Scientist: The target is a cysteine hydrolase from Actinomycetes: MTDKTALIVIDMQNGFCLHPAGGLQQKMGWPPLVNVPAVIDASAALIAAARQRGIPVIYVRYRTLPDMLNAMRIHREAASVLPPGTVLSMEGAEGDIVERLAPLPGDYMVSKTRWDAFLYTDLEPLLQGLGTVNLIMCGVLTNACVETTARSALQRNYRVWVARDCVTSESAQLHENALMSMTSLGANVTDWRDAIAGRVLI

The starting nanobody, numbered sequentially along its chain, is: QLQLVESGGGLVQAGGSMRLSCAASGSISGYYMGWHRQAPGKQRELVAAIFGDDTYYDDSVKGRFTISRDNTKNTVYLQMNSLKVEDTAVYYCARLPFGGFGIAYWGQGTQVTVSS

Computed backbone of the complex, before any changes:
């Protein structure tokens, strides 16, 4: 791969990945994500490989204002039916990147309030400044933030790789459906080793 | 408005079995359905969940509890075997959206009491 590439690490935050007691996923009644330890291990390897190749690593995190005024309406409405004092903003430790994937000096961070990492964020100005044409994506959820961002990137003329062993969801079925859907639209859904190598599967 | 009504709870001796039912007033096909429980003084916790053929079980109940559904009857079941005193709780049925912050629908709960 001779064109410039960036690695996008989407929402690998404690509150989404570790299913902590009293955290967001428990408050919403959601099950833990499937296969999280293996996905974290593969993502750590992908991030390390990206750094070794001089590929910029961009972390994307979900975070709203404490009162969720800047959140999507559907998220604000969901919060309104939970017990008073429930905090869904992803502030504090829940909002931190999981320790095993922690950002290093020189990595970039983008905060978002939507599923799409491009929407209302500095992601695209950053990628333009880096001269990026290829994106590798990992993170959570395969069928929400990852899929929405991948579809947005394709429409913005990026070439897109999704590292299938570095993404997961609450449901294996939704995960596989999302991978198939993204493939049908021209994303390169591969193992992380093939993604970092820029291989296209035909 | 969707309503969920749990039934089948009661008193059971440790080592016994019990089957909970959750009757929905509307379709559950295509939705993530779950059973949660809340013991006195504790937070509500997810016990088991089902979407299509995908199932999830909390480690504390894996191998002892089985979640199932009958979409033609709009009913979700929780078969609880080898019950322990620690399983004593109010059990709630839920219909939850996937991956988003949509509105969850909760039942009123049914008490399960496991005596030693």
């Amino acid at each position: 791969m001779t064109d410039k590439t960036a690695l996008i690490v989407i929402d690998m935050q404690n509150g989404f990945c570790l299913h902590p007691a009293g955290g967001l996923q428990q408050k919403m009644g959601w099950p833990p994500l499937v296969n999280v330890p293996a996905v974290i291990d593969a993502s750590a390897a992908l991030i390390a490989a990206a750094r070794q190749r001089g590929i910029p690593v961009i972390y994307v995190r979900y975070r709203t204002l404490p009162d969720m005024l800047n959140a999507m309406r559907i998220h604000r409405e969901a919060a309104s039916v939970l017990p008073p004092g429930t905090v869904l903003s992803m502030e504090g430790a829940e909002g931190d990147i999981v320790e095993r994937l922690a950002p290093l000096p020189g990595d970039y961070m983008v905060s978002k309030t939507r599923w799409d990492a491009f929407l209302y964020t500095d992601l695209e100005p950053l990628l333009q400044g880096l001269g990026t044409v290829n994106l590798i994506m990992c993170g959570v959820l395969t069928n929400a933030c990852v899929e929405t961002t991948a579809r947005s990137a394709l429409q913005r003329n990026y070439r897109v790789w999704v590292a299938r062993d570095c993404v997961t969801s609450e449901s294996a079925q939704l995960h596989e459906n999302a991978l198939m859907s993204m493939t049908s639209l021209g994303a390169n859904v591969t193992d992380w080793r093939d993604a970092i190598a820029g291989r296209v599967l035909i | 408005q969707l309503q969920l009504v749990e039934s089948g709870g009661g008193l059971v001796q440790a080592g016994g079995s019990m089957r909970l039912s959750c009757a929905a007033s509307g379709s559950i096909s295509g939705y993530y359905m779950g059973w949660h429980r809340q013991a006195p003084g504790k937070q509500r916790e997810l016990v088991a969940a089902i979407f299509g053929d995908d199932t999830y079980y909390d480690d504390s109940v894996k191998g002892r509890f089985t979640i199932s559904r009958d979409n033609t009857k709009n009913t979700v079941y929780l078969q609880m075997n080898s019950l322990k005193v620690e399983d004593t709780a109010v059990y709630y049925c839920a219909r939850l959206p996937f991956g988003g912050f949509g509105i969850a629908y909760w039942g009123q709960g049914t008490q399960v009491t496991v005596s030693s």

Colleague: All structures and outcomes here are computed predictions, with no experimental check.

Scientist: Do the binder substitutions F51Y, Y56M and G99R together help or hurt?

Colleague: They are predicted to hurt. In CDR2, one ring gains a hydroxyl and another gives way to a flexible chain, while CDR3 gains a positive charge. Neither design is placed reliably on the target, so contacts cannot explain the result. The start remains the reference, meaning the best design so far.

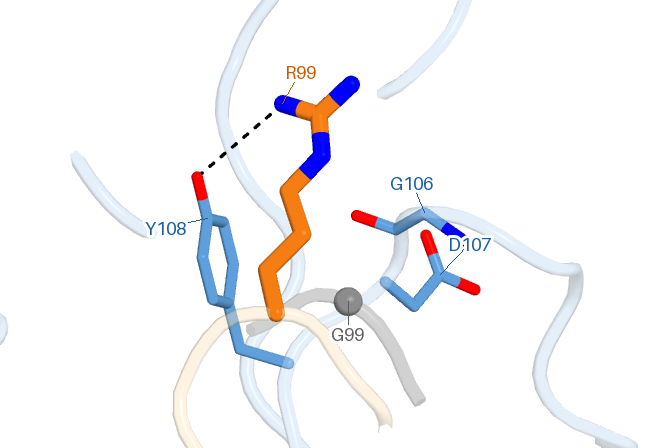
G99R near target Gly106, Asp107 and Tyr108, with the old binder laid onto the new pose, the old side chain gray, the new one orange and target residues blue. In every panel, a dashed line is a polar contact in that particular model; the text goes by what most predictions agree on, which may be fewer bonds.

Scientist: Do Y32F, D54I and F101M make this a better binder?

Colleague: No, a worse one in the prediction. The candidate removes a hydroxyl from CDR1, a charge from CDR2 and a ring from CDR3. Its placement is uncertain, and no single substitution can be blamed.

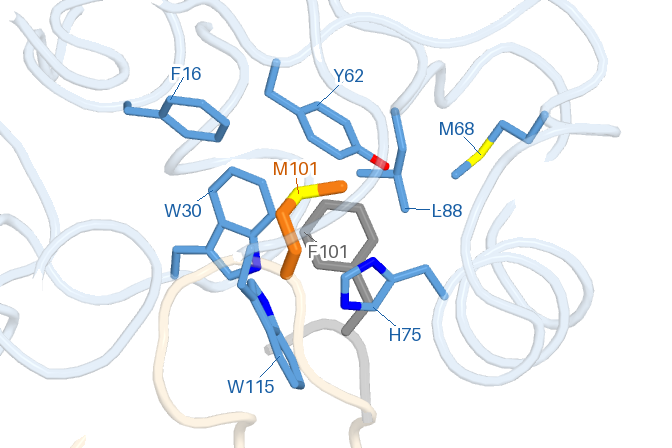
F101M among target residues including Phe16, Tyr62, His75 and Trp115.

Scientist: Suppose G52Q, D54T and F98H were present. Would the nanobody become a poorer binder?

Colleague: Yes, it is expected to. CDR2 loses a flexible glycine and a charge, and CDR3 gets a smaller, more polar ring. Again there is no dependable pose to interpret.

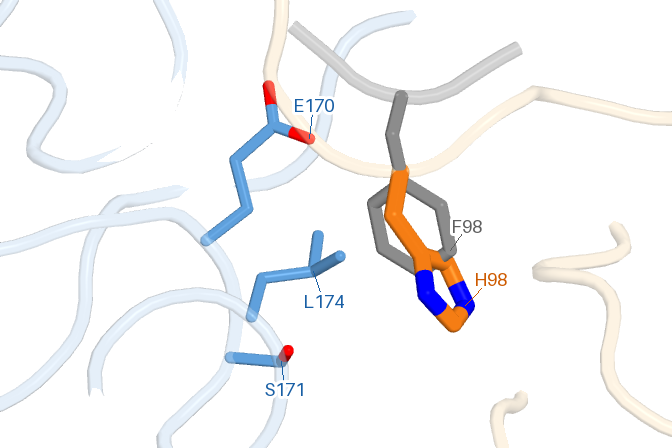
F98H beside target Glu170, Ser171 and Leu174.

Scientist: What is the expected binding outcome of D54T alone?

Colleague: Probably diminished binding. Threonine can still form hydrogen bonds, but it is neutral and branched. Binder Asp54 may be useful for its carboxylate, though neither pose is firm enough to show that.

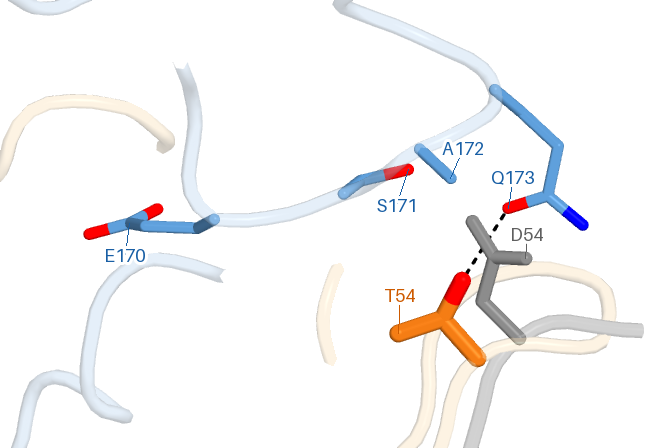
D54T with target Glu170, Ser171, Ala172 and Gln173.

Scientist: Does D54R help or hurt?

Colleague: It hurts predicted binding, with the placement still unresolved. A long positive side chain and a short neutral one both fall behind aspartate, which suggests a preference for a short, acidic residue here.

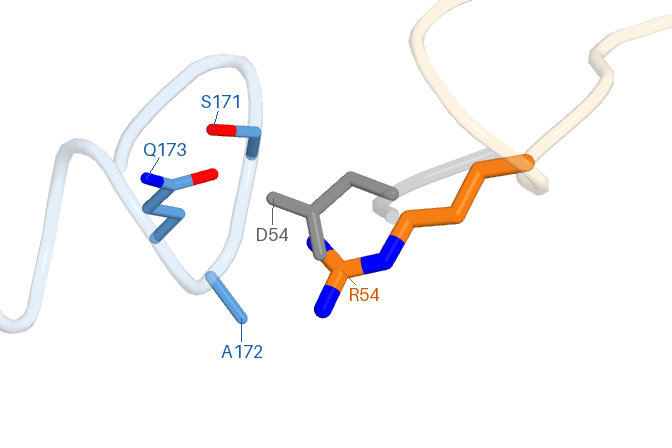
D54R near target Ser171, Ala172 and Gln173.

Scientist: Do F51L, D54T and P97Y make a better binder?

Colleague: No, the prediction is a worse one, with no trustworthy contacts to examine. D54T is unfavorable alone, so this says little about losing the ring at binder position 51 or the rigid proline at 97. The start is still the reference.

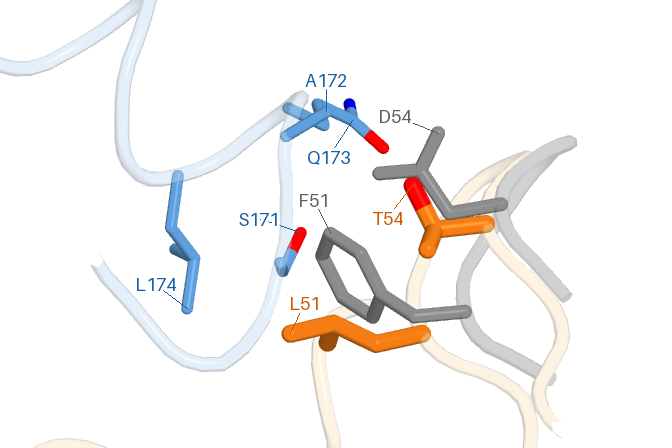
D54T and F51L alongside target Ser171, Ala172, Gln173 and Leu174.

Scientist: Suppose A104N were present. Would binding be poorer?

Colleague: No, it is predicted to be better, and the nanobody now takes a well-defined position. In CDR3, Asn104 hydrogen bonds to target Trp30 and to the backbone of target Met28. Alanine's methyl group can do neither, so the amide plausibly anchors the loop. This candidate becomes the reference.

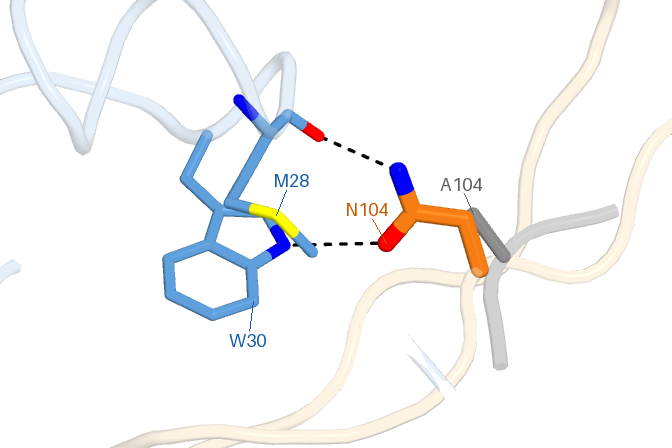
A104N with target Met28 and Trp30.

Scientist: What outcome is expected from adding G100Y?

Colleague: Probably improved binding. Gly100 in CDR3 only grazes target Trp30 and Leu141, whereas tyrosine rests against target Phe16 and Leu141. Covering those hydrophobic side chains seems to outweigh a lost contact between binder Ile103 and target Glu77. The substitution is carried forward.

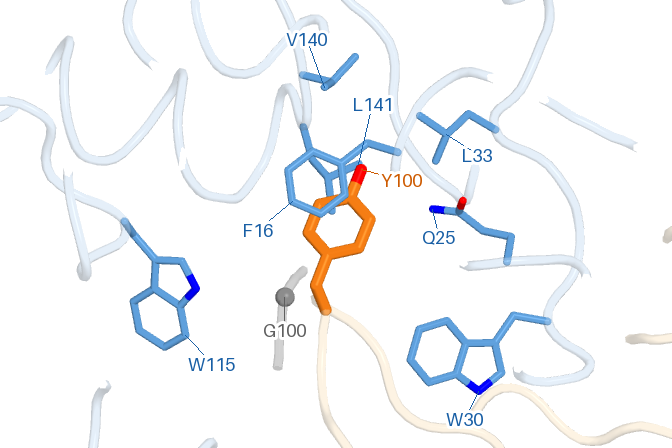
G100Y among target residues including Phe16, Trp30, Leu33 and Leu141.

Scientist: Does F101Y help or hurt?

Colleague: It is predicted to hurt. Phe101 in CDR3 nestles among target Phe16, Leu24, Tyr62, His75 and Leu88. Tyrosine lies against target Trp115 instead, and binder His36 loses its packing against target Gly29. The largely hydrophobic pocket may not accommodate a hydroxyl, so phenylalanine stays.

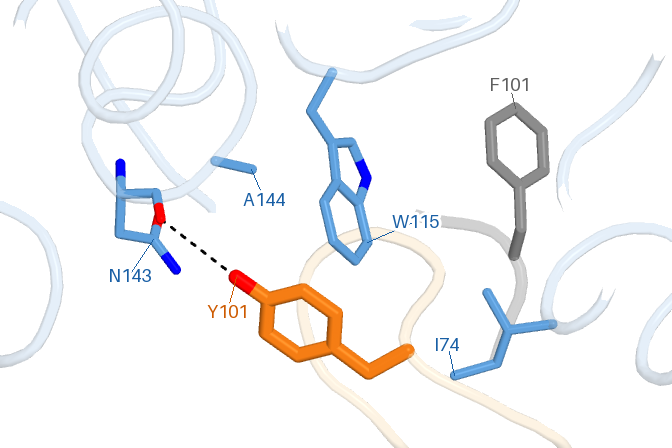
F101Y near target Ile74, Trp115, Asn143 and Ala144, with the old binder laid onto the new pose.

Scientist: Does G102I make this a better binder?

Colleague: No, a far worse one by prediction. Gly102 in CDR3 lightly brushes target Met28, Trp30 and Ala78, and with isoleucine the nanobody no longer has a reliable pose. A branched side chain may not fit, or the loop may need a backbone shape that glycine adopts more easily.

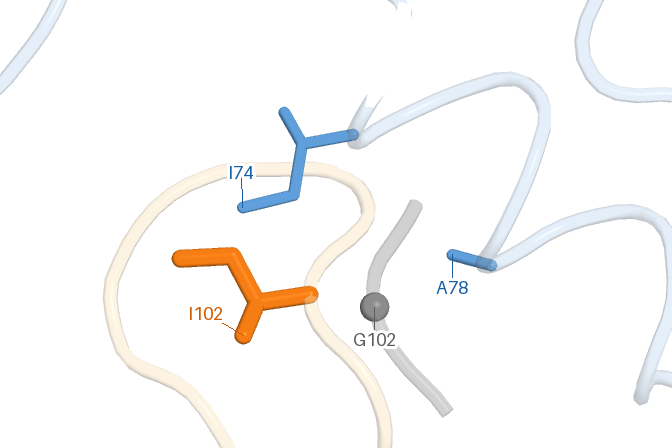
G102I beside target Ile74 and Ala78.

Scientist: Suppose Y32F were present. Would this be a poorer binder?

Colleague: No, a better one is predicted. Tyr32 in CDR1 lies against target Pro31 and Glu170 and hydrogen bonds to the Glu170 backbone. Phenylalanine gives up that bond, keeps both packing contacts and adds target Ser171. Elsewhere, binder Tyr100 gains target Trp30, while binder Phe101 loses target Leu24. The ring may settle better without its hydroxyl. Y32F joins the reference.

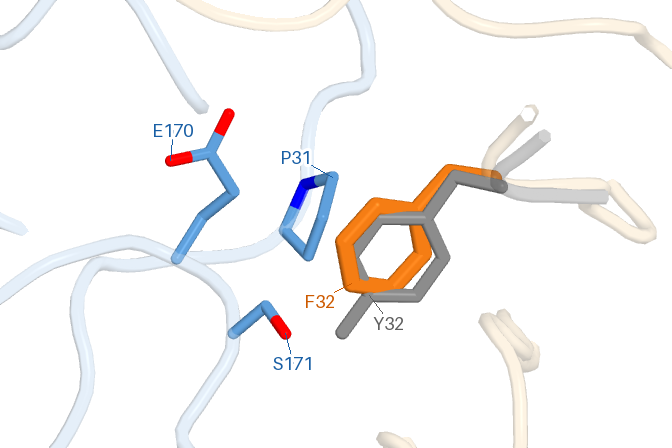
Y32F with target Pro31, Glu170 and Ser171.

Scientist: What is the expected binding outcome of F98Y?

Colleague: Probably diminished binding. Phe98 in CDR3 leans on target Glu170 and Leu174, but tyrosine holds no consistent contact. Binder Phe101 regains target Leu24, and binder Tyr100 loses target Trp30, so the extra hydroxyl appears to shift the loop. The reference is unchanged.

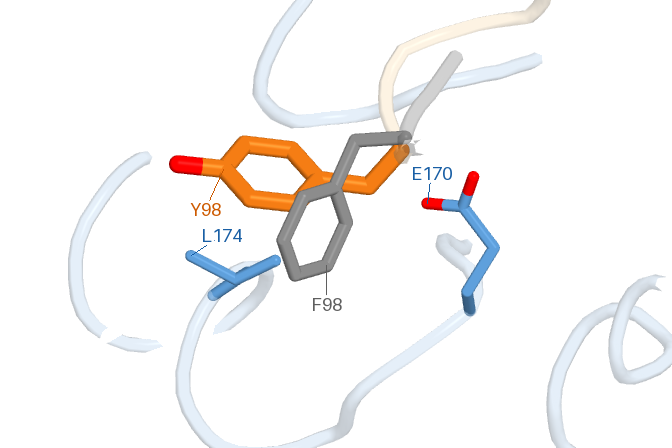
F98Y beside target Glu170 and Leu174.

Scientist: Does G102Y help or hurt?

Colleague: It hurts predicted binding greatly. Tyrosine skims the same target residues as glycine, plus Ile74 and His75, without fitting snugly against any. Target Glu170 loses its packing with binder Phe98 and its hydrogen bond to the binder's Gly99 backbone, and binder Tyr100 comes off target Trp30. As with isoleucine, bulk here seems to disturb the surrounding loop.

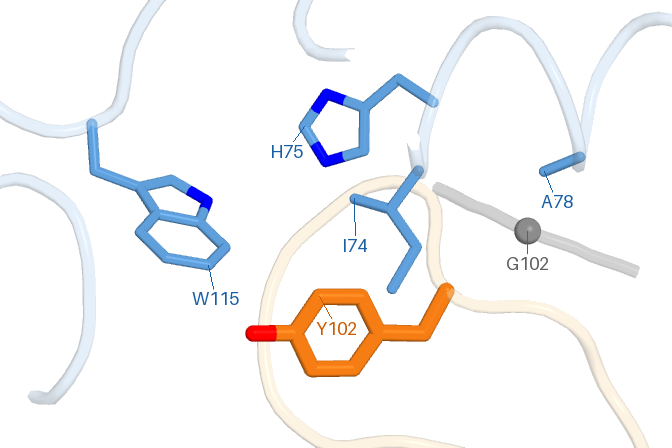
G102Y near target Ile74, His75, Ala78 and Trp115.

Scientist: Do F98P, Y100G and I103R together make a better binder?

Colleague: Yes, they are predicted to, and all three CDR3 substitutions enter the reference. Pro98 keeps phenylalanine's contact with target Leu174, drops Glu170 and makes a backbone hydrogen bond to target Asn143. Returning to Gly100 gives up packing against target Phe16, Trp30 and Leu33, leaving faint contact with Trp30 and Trp115. Arg103 retains isoleucine's contact with target Ala78 but not Val81, and binder Phe101 gains target Trp115. Proline's rigidity and glycine's freedom may reshape the loop favorably, but the credit cannot be assigned to any one substitution.

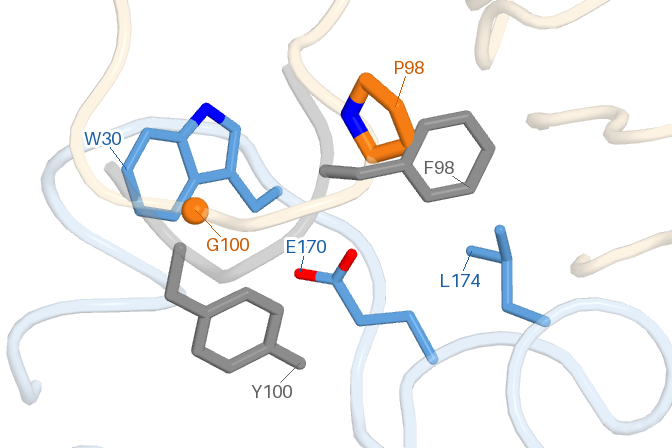
Y100G and F98P near target Trp30, Glu170 and Leu174, with the old binder laid onto the new pose.

Scientist: Suppose F51T were present. Would binding be poorer?

Colleague: Yes, far poorer in the prediction. Phe51 in CDR2 presses against Gln173 and Leu174 on a target helix, while threonine hardly reaches target Ser171 and Gln173. The small polar side chain probably leaves that surface uncovered.

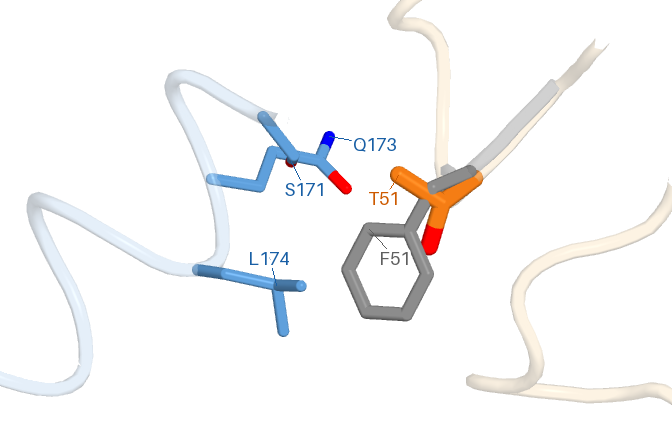
F51T with target Ser171, Gln173 and Leu174.

Scientist: What outcome is expected from F32Y in this reference?

Colleague: Probably diminished binding. Tyrosine restores the hydrogen bond to the target's Glu170 backbone and keeps target Pro31, but loses the packing against Glu170 and Ser171. Phenylalanine comes out ahead with both versions of CDR3, suggesting that the ring's fit matters more than this bond.

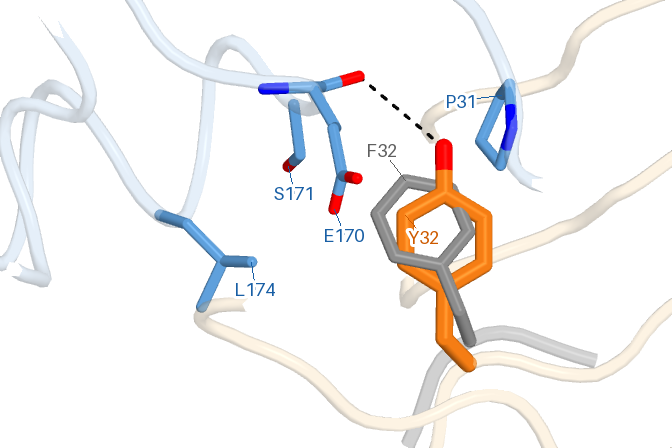
F32Y among target Pro31, Glu170, Ser171 and Leu174.

Scientist: Does G52S help or hurt?

Colleague: Neither, as predicted binding is about the same. Gly52 in CDR2 makes only glancing contact with target Gln173, and serine hydrogen bonds to it. That bond may merely repay the cost of displacing water. The reference keeps glycine.

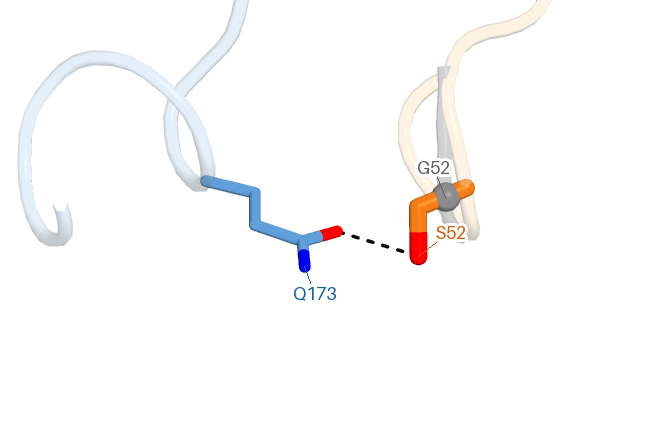
G52S beside target Gln173.

Scientist: Do A49G, D53G and Y56N make this a better binder?

Colleague: No, a much worse one is predicted. In CDR2, Ala49 sits against target Pro31, and Tyr56 covers target Pro31 and Pro32. Gly49 has no lasting contact, and Asn56 scarcely meets the prolines. Binder position 53 only brushes target Gln173 either way. Aromatic rings pair well with prolines, so lost packing is a likely cause, although these substitutions are not separated.

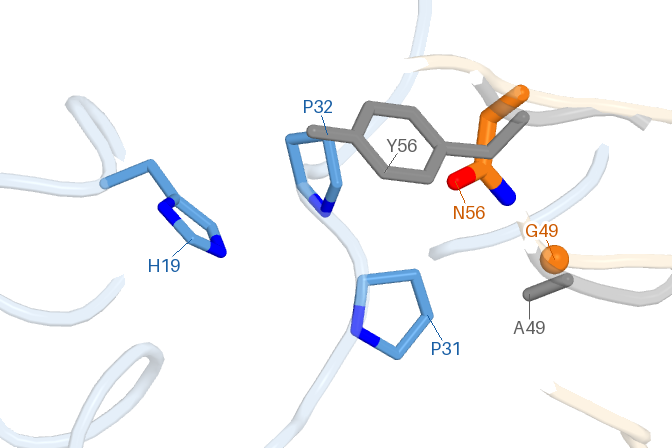
Y56N and A49G near target His19, Pro31 and Pro32.

Scientist: Which candidate is best overall?

Colleague: The one carrying Y32F, F98P, I103R and A104N, with position 100 back at glycine. It is predicted to bind far better than the start, through a confidently modelled interface. Its sequence is: QLQLVESGGGLVQAGGSMRLSCAASGSISGYFMGWHRQAPGKQRELVAAIFGDDTYYDDSVKGRFTISRDNTKNTVYLQMNSLKVEDTAVYYCARLPPGGFGRNYWGQGTQVTVSS

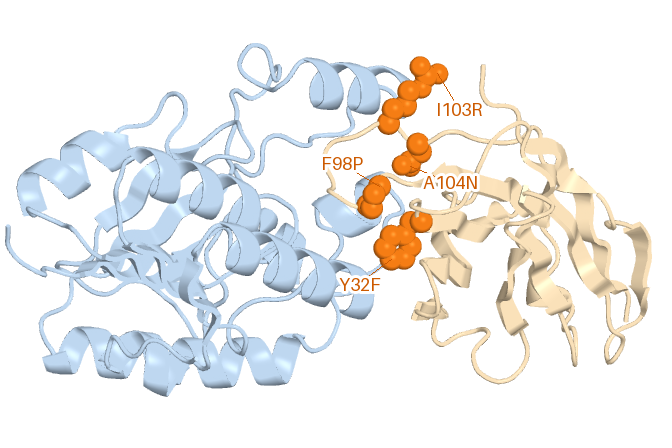
The whole final complex, with the target pale blue, the binder pale orange and side chains that differ from the start as orange spheres.

Scientist: So what does this target want from a binder?

Colleague: The predictions favor a grip on three areas. Along the target stretch from Met28 to Pro32, they favor hydrogen bonds from the amide of binder Asn104 and from framework His36, which meets the target's Gly29 backbone. Nonpolar packing surrounds these bonds: binder Leu46, Ala49 and Tyr56 cover target Pro31, and binder Leu96 and Pro97 meet target Trp30.

From target Glu170 to Leu174, they favor phenylalanine at binder positions 32 and 51. Binder Asp54 hydrogen bonds to target Ser171 and the backbone of Ala172 and Gln173. A short carboxylate suits the start of a helix, which may explain why threonine and arginine fare worse.

In the pocket lined by target Phe16, Tyr62, Met72, His75 and Trp115, they favor binder Phe101, presented by a loop that combines Pro98, Gly100, Gly102 and Arg103.

On the binder, the predictions argue against bulk at 102, tyrosine at 32, 98 or 101, threonine at 51, and trimming 49, 53 and 56 together. An added hydrogen bond is no guarantee of better predicted binding, especially when it costs close packing.